The target is the Roadblock/LAMTOR2 domain-containing protein from Euryarchaeota archaeon (the sequence may be one domain of it), and the binder is a 93-residue minibinder.

Target sequence: MLSNIIGDLVDGDSIVAAALINPDGFTIERTSIDLRPNDLMSLFDLTEDADIVSILTTDFTVTRRKFTTGHLVIIQSPKNANIGKARLRLEQSCALIENYL
Starting binder: SEIEEDLKELRELVDKLVKLVRAGDVEGAMEVAKKIAEALERYQRRVGLSGSKPNLKAEYTFPDMGIPIKSVNDPEKVKEAAERYKKMKEAQQ

This is the structural model for those sequences.
């Protein structure tokens, strides 16, 4: 049985995919769906000071939240999704996610 | 490599942008945002993000800022954030 730390983030509307990455850079859980934005991953690390970064394209948005443990959660939102709703949903889930880290 | 040089330039520019925005330096922040847009376009072309993807926007949220930068490569959004910081600093004087 796969872990379900982040599965409840996906609502099919504002968030269609999610992944949890440990501090060593390994994906330890993912919900989805072939989201492989390798070329976008380097853009998340343009600054070390941000805890939430959204990279918006014309086709989708990816948002990464960095936790104090060094874990990362990445969510993907479809074109025309309400990104504010997606970020709020992620923020509301953060305390629960941190309990499993 | 040329991709690594692009990313290094982008990192330096974003760091500078954040400092200028926090200082309320509206003109300096807008100028850096334009440079970020140019550097991001070069990066996008080099890594093959063509077609419908050349309009990347990046929003960064910093724990201690409070006022977000809605898009680091859009001078109008950077202006908006920098103006709010400038007004905040003036009100505290």
């Amino acid at each position: 049985m796969l872990s379900n730390i982040i599965g409840d983030l996906v609502d099919g509307d504002s968030i269609v995919a999610a992944a949890l990455i440990n501090p060593d850079g390994f994906t330890i859980e993912r919900t989805s769906i072939d989201l492989r934005p390798n070329d976008l991953m380097s853009l998340f690390d343009l600054t070390e000071d941000a805890d939430i970064v959204s990279i918006l394209t014309t086709d989708f948005t990816v948002t990464r939240r960095k936790f104090t443990t060094g874990h990362l959660v990445i969510i993907q939102s479809p074109k025309n999704a309400n990104i504010g709703k997606a970020r709020l949903r992620l923020e509301q889930s953060c305390a629960l996610i941190e309990n499993y880290l | 490599s040329e991709i690594e040089e692009d990313l290094k330039e982008l990192r330096e520019l974003v760091d500078k942008l954040v400092k200028l925005v926090r200082a309320g330096d509206v003109e300096g922040a807008m100028e850096v945002a334009k440079k970020i847009a140019e550097a991001l376009e070069r990066y996008q072309r080099r890594v093959g993000l063509s077609g419908s993807k050349p309009n990347l926007k990046a929003e960064y949220t910093f724990p201690d800022m409070g006022i977000p930068i809605k898009s680091v490569n859009d001078p109008e959004k950077v202006k908006e954030a920098a103006e709010r910081y400038k007004k905040m600093k003036e009100a505290q004087q």

All the structures here are computed models, and the direction of each binding change was likewise predicted by computation, with no measurement to confirm it.

The first step tried L40N on the starting design, which was the current lead, meaning the best design so far. Position 40 is in the binder's helix 2. The swap was predicted to weaken binding by a large margin, so the lead stayed as it was. L40 had rested against the target's L43, a contact between two greasy side chains. With N40 the model no longer settled on a reliable pose, so no new contacts can be read. The likely reason is that asparagine is polar and a poor partner for a leucine.

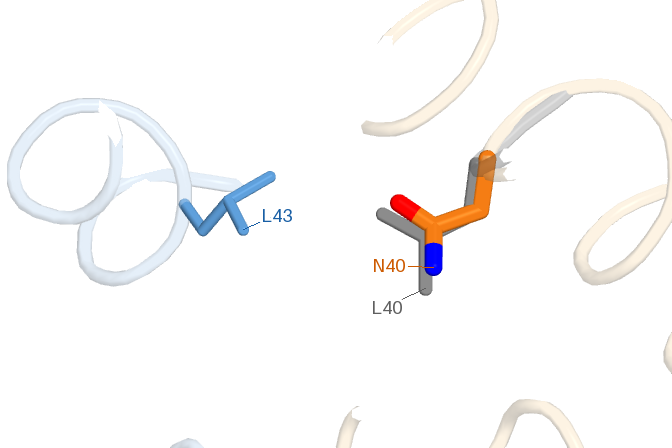
Close-up of L40N, with the old side chain in gray, the new one in orange and the target's L43 in blue. Here and below, any dashes link polar atoms that lie close in one sampled model; the text goes by what most predictions agree on, which may be fewer bonds.

Next came Y43N, also in helix 2. Predicted affinity again fell sharply, and the swap was dropped. Y43 had packed against the same target residue, L43, and once more the variant gave no dependable pose. Asparagine is smaller than tyrosine and has no aromatic ring, so it probably could not replace that packing.

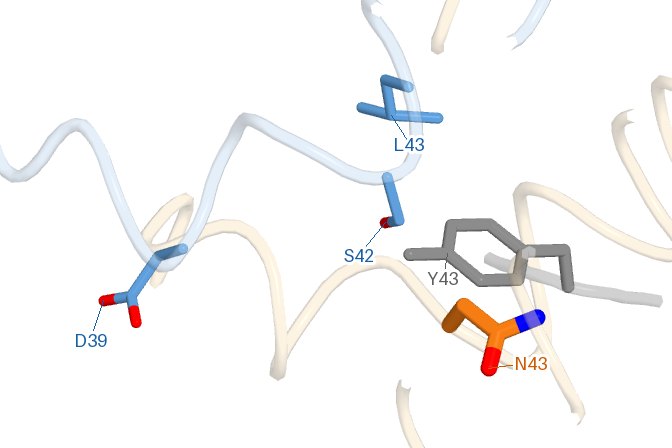
Close-up of Y43N, with the target's D39, S42 and L43 drawn.

The third step joined two swaps, D15N/Y60L, the first in helix 1 and the second in strand 1. The pair was predicted to bind more tightly and became the current lead. D15 had sat near the target's D49, two negative charges close together; N15 carried no charge and hydrogen-bonded to the target's T47 instead. Y60 had packed on the target's T47, A50 and V53, and its side chain had also hydrogen-bonded to the backbone of L43. L60 kept the packing and gave up that hydrogen bond. Removing the charge clash may have helped, but this step alone can't divide the credit between the two swaps.

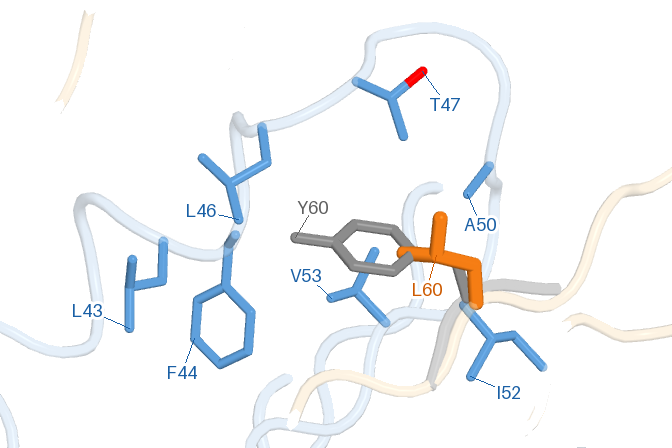
Close-up of Y60L, with the target's L43, F44, L46, T47, A50, I52 and V53 drawn.

Then R11P/E59L was tried, one swap in helix 1 and one in strand 1. The modelled interaction became far weaker, and the lead was kept. R11 had lain against the target's L46. E59 had paired through its backbone with the target's S54 and packed on R87. Neither set of contacts could be traced in the variant, which had no trustworthy pose. Proline tends to disrupt a helix, so R11P is a reasonable suspect, though the step did not separate it from E59L.

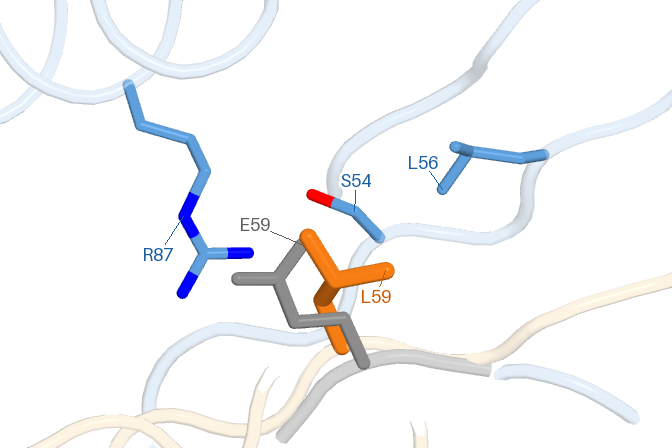
Close-up of E59L, with the target's S54, L56 and R87 drawn.

P54S came next, in the loop leading into strand 1. It was predicted to enhance affinity and was carried forward. Neither P54 nor S54 of the binder had a steady contact with the target, so the gain did not come from a direct touch. The differences appeared next door: the binder's S52 now packed on the target's D59, and K53 packed on D39 and formed a salt bridge with it. Serine is less rigid than proline, which may have let the loop settle differently, but the contacts don't prove that.

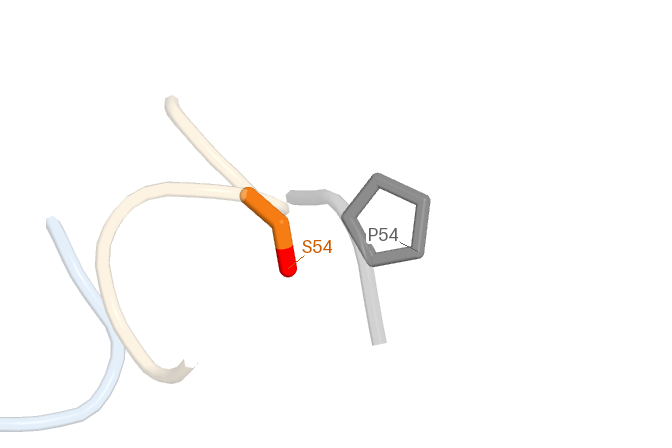
Close-up of P54S, where no target residue is close enough to be drawn.

L60Y then put the original tyrosine back into the improved design. It was expected to reduce affinity, and L60 stayed. Y60 regained its side-chain hydrogen bond to the backbone of the target's L43 and still packed on T47, A50 and V53, while the binder's K53 lost its packing on D39 and F60. So an additional hydrogen bond did not make tyrosine the better choice in the model. This step tested position 60 by itself, and it suggests that Y60L contributed to the earlier gain.

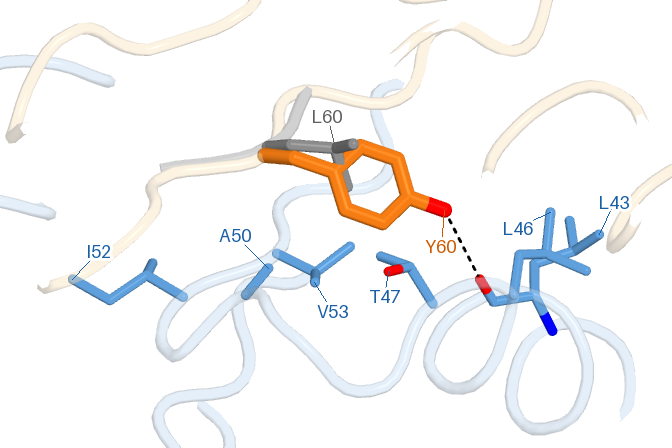
Close-up of L60Y, with the target's L43, L46, T47, A50, I52 and V53 drawn.

K53E reversed a charge in the same loop. Predicted affinity hardly moved, and the lead was unchanged. K53 had packed on the target's D39 and F60 and made a salt bridge with D39, whereas E53 had no steady contact. Losing an attractive charge pair might have been expected to lower predicted affinity, but other contacts shifted too: the binder's Y43 side chain hydrogen-bonded to the backbone of D39, and L49 packed on the target's L40. These may have made up the difference.

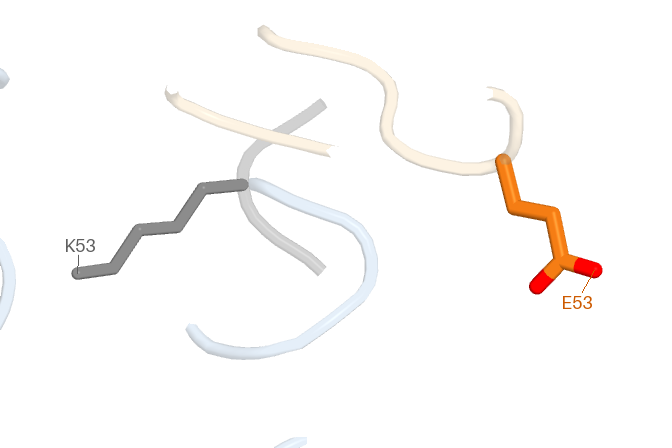
Close-up of K53E, where no target residue is close enough to be drawn.

A58I enlarged a small side chain in strand 1. The new version was predicted to bind more tightly, and it became the current lead. A58 had made only slight contact with the target's L46, S54 and I55, while I58 packed on L43. The binder's L49 also gained packing on L40, and T61 lost a hydrogen bond to R87. The simplest reading is that a larger greasy side chain filled space that alanine had left open beside L43.

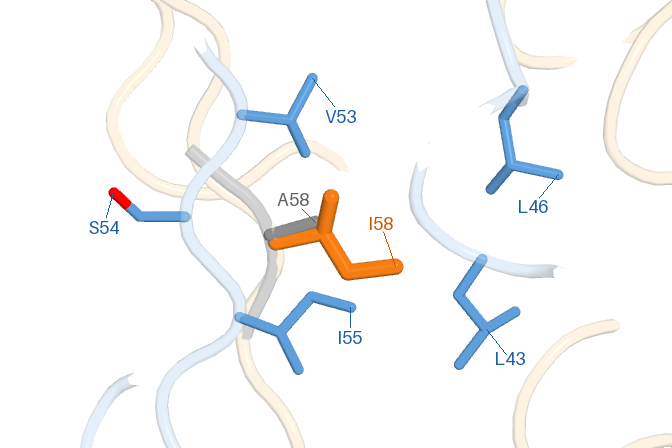
Close-up of A58I, with the target's L43, L46, V53, S54 and I55 drawn.

L56V/F62M changed two loop residues, one on each side of strand 1. The modelled interaction got weaker, and both swaps were dropped. The binder's L56 had packed on the target's I55 and T57, but the shorter V56 made only faint contact there. M62 held on to D49 but lost the packing on A50 that F62 had. New polar contacts, R22 with D49 and T61 with R87, did not rescue the design. Less greasy contact is a plausible cause, though the share of each swap is unknown.

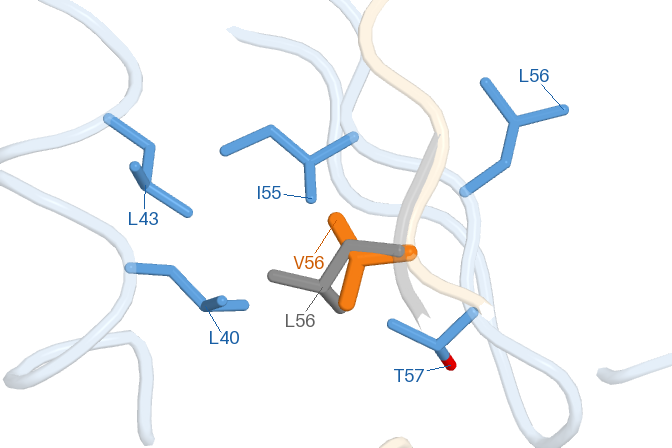
Close-up of L56V, with the target's L40, L43, I55, L56 and T57 drawn.

L60F/T61S altered two neighbors in strand 1. Predicted affinity dropped, so the lead held. F60 packed on the same three target residues as L60 had, namely T47, A50 and V53. S61 kept the backbone pairing with D51 and I52, and traded side-chain packing on I52 for a hydrogen bond to R87. These contacts don't clearly explain the loss, and the pair alone doesn't show which swap caused it.

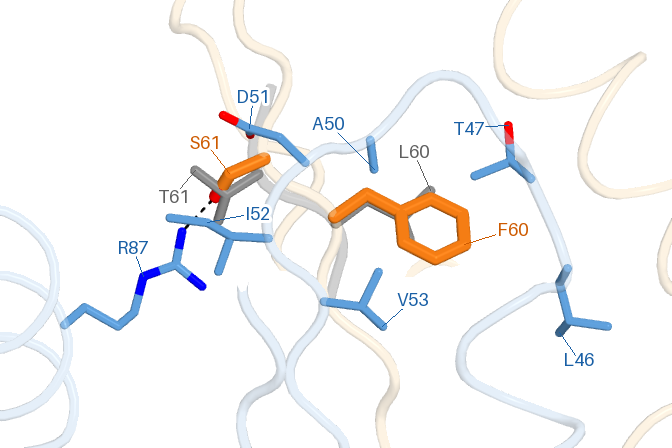
Close-up of L60F/T61S, with the target's L46, T47, A50, D51, I52, V53 and R87 drawn.

L7I, in helix 1, exchanged one greasy side chain for another of the same size. It made no real difference to predicted binding, and L7 was kept. Both versions packed on the target's S42, and the binder's R22 picked up a salt bridge with D49. With so similar a side chain, a flat result is unsurprising.

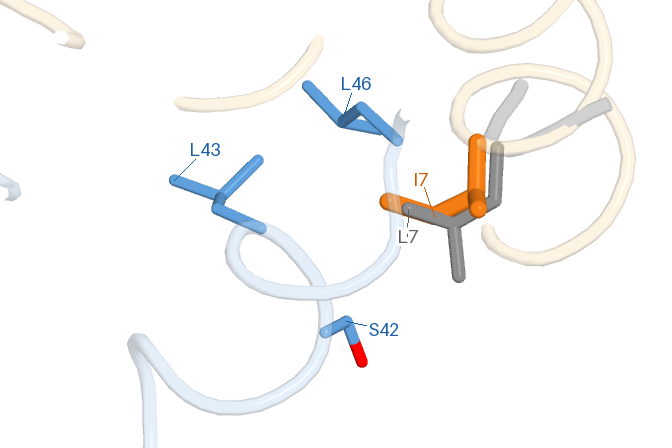
Close-up of L7I, with the target's S42, L43 and L46 drawn.

L56P/F62Y returned to the two loop positions. The combination was predicted to bind more weakly and was not kept. P56 barely reached the target's L43, I55 and L56, in place of the firmer packing of the binder's L56 on I55 and T57. Y62 still packed on D49 and A50. Farther away, V14 lost its packing on T47 and N15 its hydrogen bond to T47. The weaker contact at 56 fits the result, but F62Y was never tried alone.

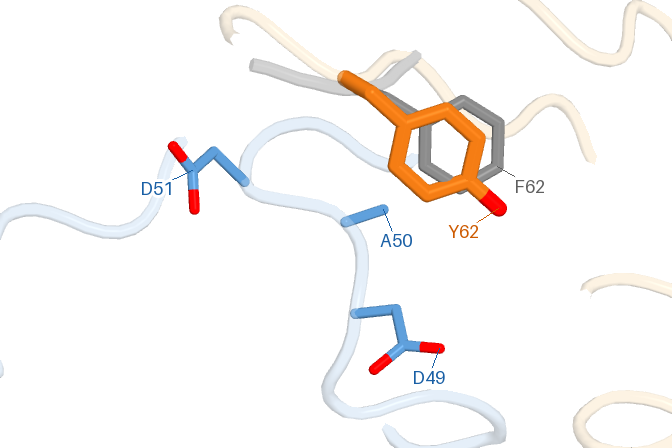
Close-up of F62Y, with the target's D49, A50 and D51 drawn.

L49F placed a larger aromatic side chain in the loop after helix 2. Predicted affinity stayed about level, so the lead did not change. F49 packed on the target's D39 and L40 just as L49 had, while K53 lost its packing on D39 and F60. The added bulk brought no new contact partner at position 49.

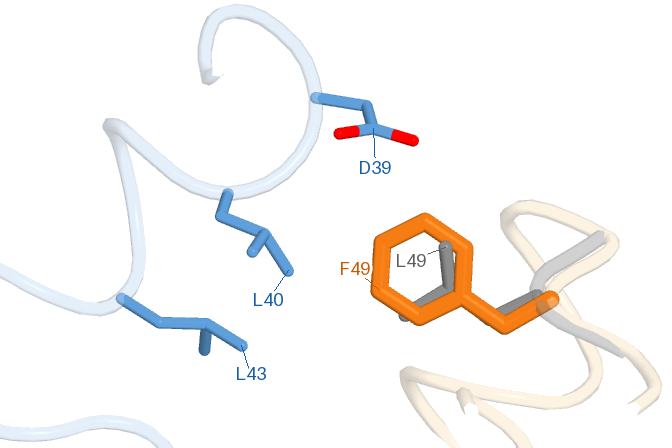
Close-up of L49F, with the target's D39, L40 and L43 drawn.

T61S was then tested alone in strand 1. It was expected to leave affinity about where it was, and T61 remained. S61 kept both the backbone pairing with D51 and I52 and the packing on I52. That points to L60F as the likelier source of the loss when the two were combined.

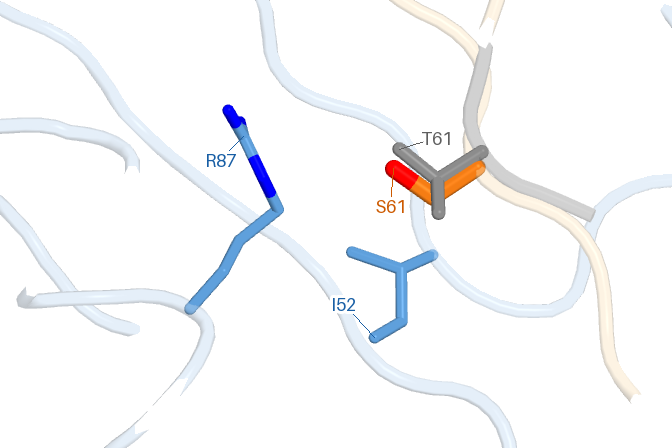
Close-up of T61S, with the target's I52 and R87 drawn.

E59W swapped a charged residue in strand 1 for a large aromatic one. The prediction was roughly neutral, and E59 stayed. The backbone pairing with S54 survived. The salt bridge to R87 disappeared, and W59 packed on the target's L56, I83 and R87 instead. Meanwhile I58 lost its packing on L43 and T61 its packing on I52, so gains and losses may have balanced.

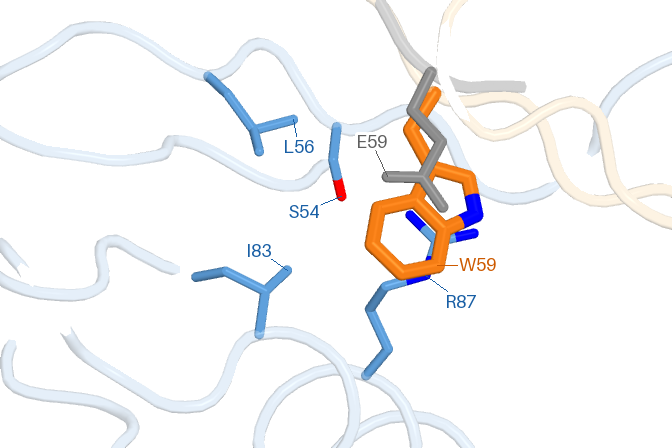
Close-up of E59W, with the target's S54, L56, I83 and R87 drawn.

V18L/E59L combined a helix 1 swap with another change at 59. Predicted affinity was again nearly unchanged, and the lead stood. L18 packed on T47 and D49, where V18 had made only slight contact with D49. L59 kept the backbone pairing with S54 and packed on R87, but had no charge for a salt bridge. Since E59L was tolerated here, R11P looks the more likely cause of the earlier collapse.

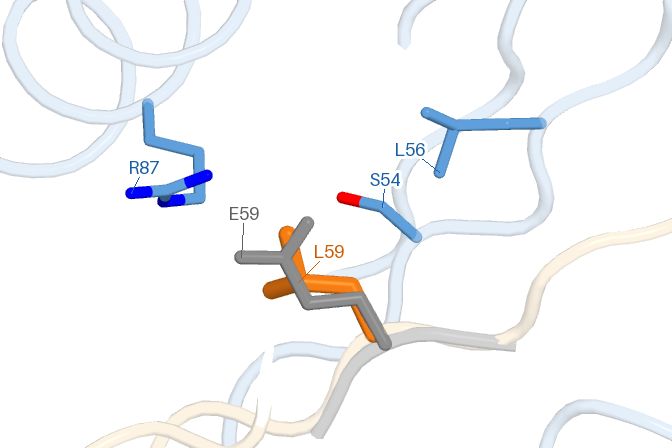
Close-up of E59L, with the target's S54, L56 and R87 drawn.

The best design overall was therefore the one carrying D15N, Y60L, P54S and A58I, and it was predicted to bind much more tightly than the starting binder.

Final binder: SEIEEDLKELRELVNKLVKLVRAGDVEGAMEVAKKIAEALERYQRRVGLSGSKSNLKIELTFPDMGIPIKSVNDPEKVKEAAERYKKMKEAQQ

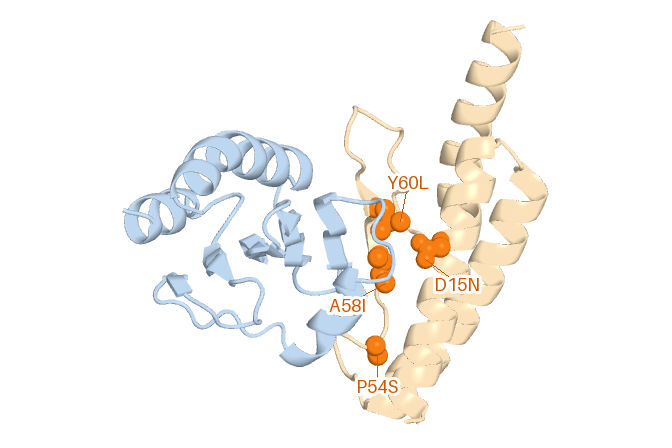
The whole final complex, with the target in pale blue, the binder in pale orange and the side chains that differ from the start as orange spheres.

What the predictions favor is a binder that covers the target's greasy patch around L43 and extends toward T47, A50 and V53. Positions 40 and 43 seem to carry much of this: leucine and tyrosine suited them, and asparagine at either was predicted to be very costly. At 58, isoleucine did better than alanine. At 60, leucine is the choice to keep, since tyrosine fared worse when tested alone and phenylalanine probably did too.

Strand 1 also pairs backbone to backbone with the target's edge, from D51 to L56. Side chains there had more freedom: 59 accepted glutamate, tryptophan and probably leucine, and 61 took threonine or serine. Positions 7, 49 and 53 were similarly forgiving, even to a reversed charge at 53.

Near the target's D49, an uncharged asparagine at 15 is a sensible choice over aspartate, though that swap was never isolated. Serine at 54 was favored over proline for reasons the contacts leave open. Keeping leucine at 56 and phenylalanine at 62 is the cautious course, because both paired changes there were predicted to weaken binding. Proline in helix 1 at position 11 is best avoided, and a new hydrogen bond or salt bridge shouldn't be assumed to pay for lost greasy packing.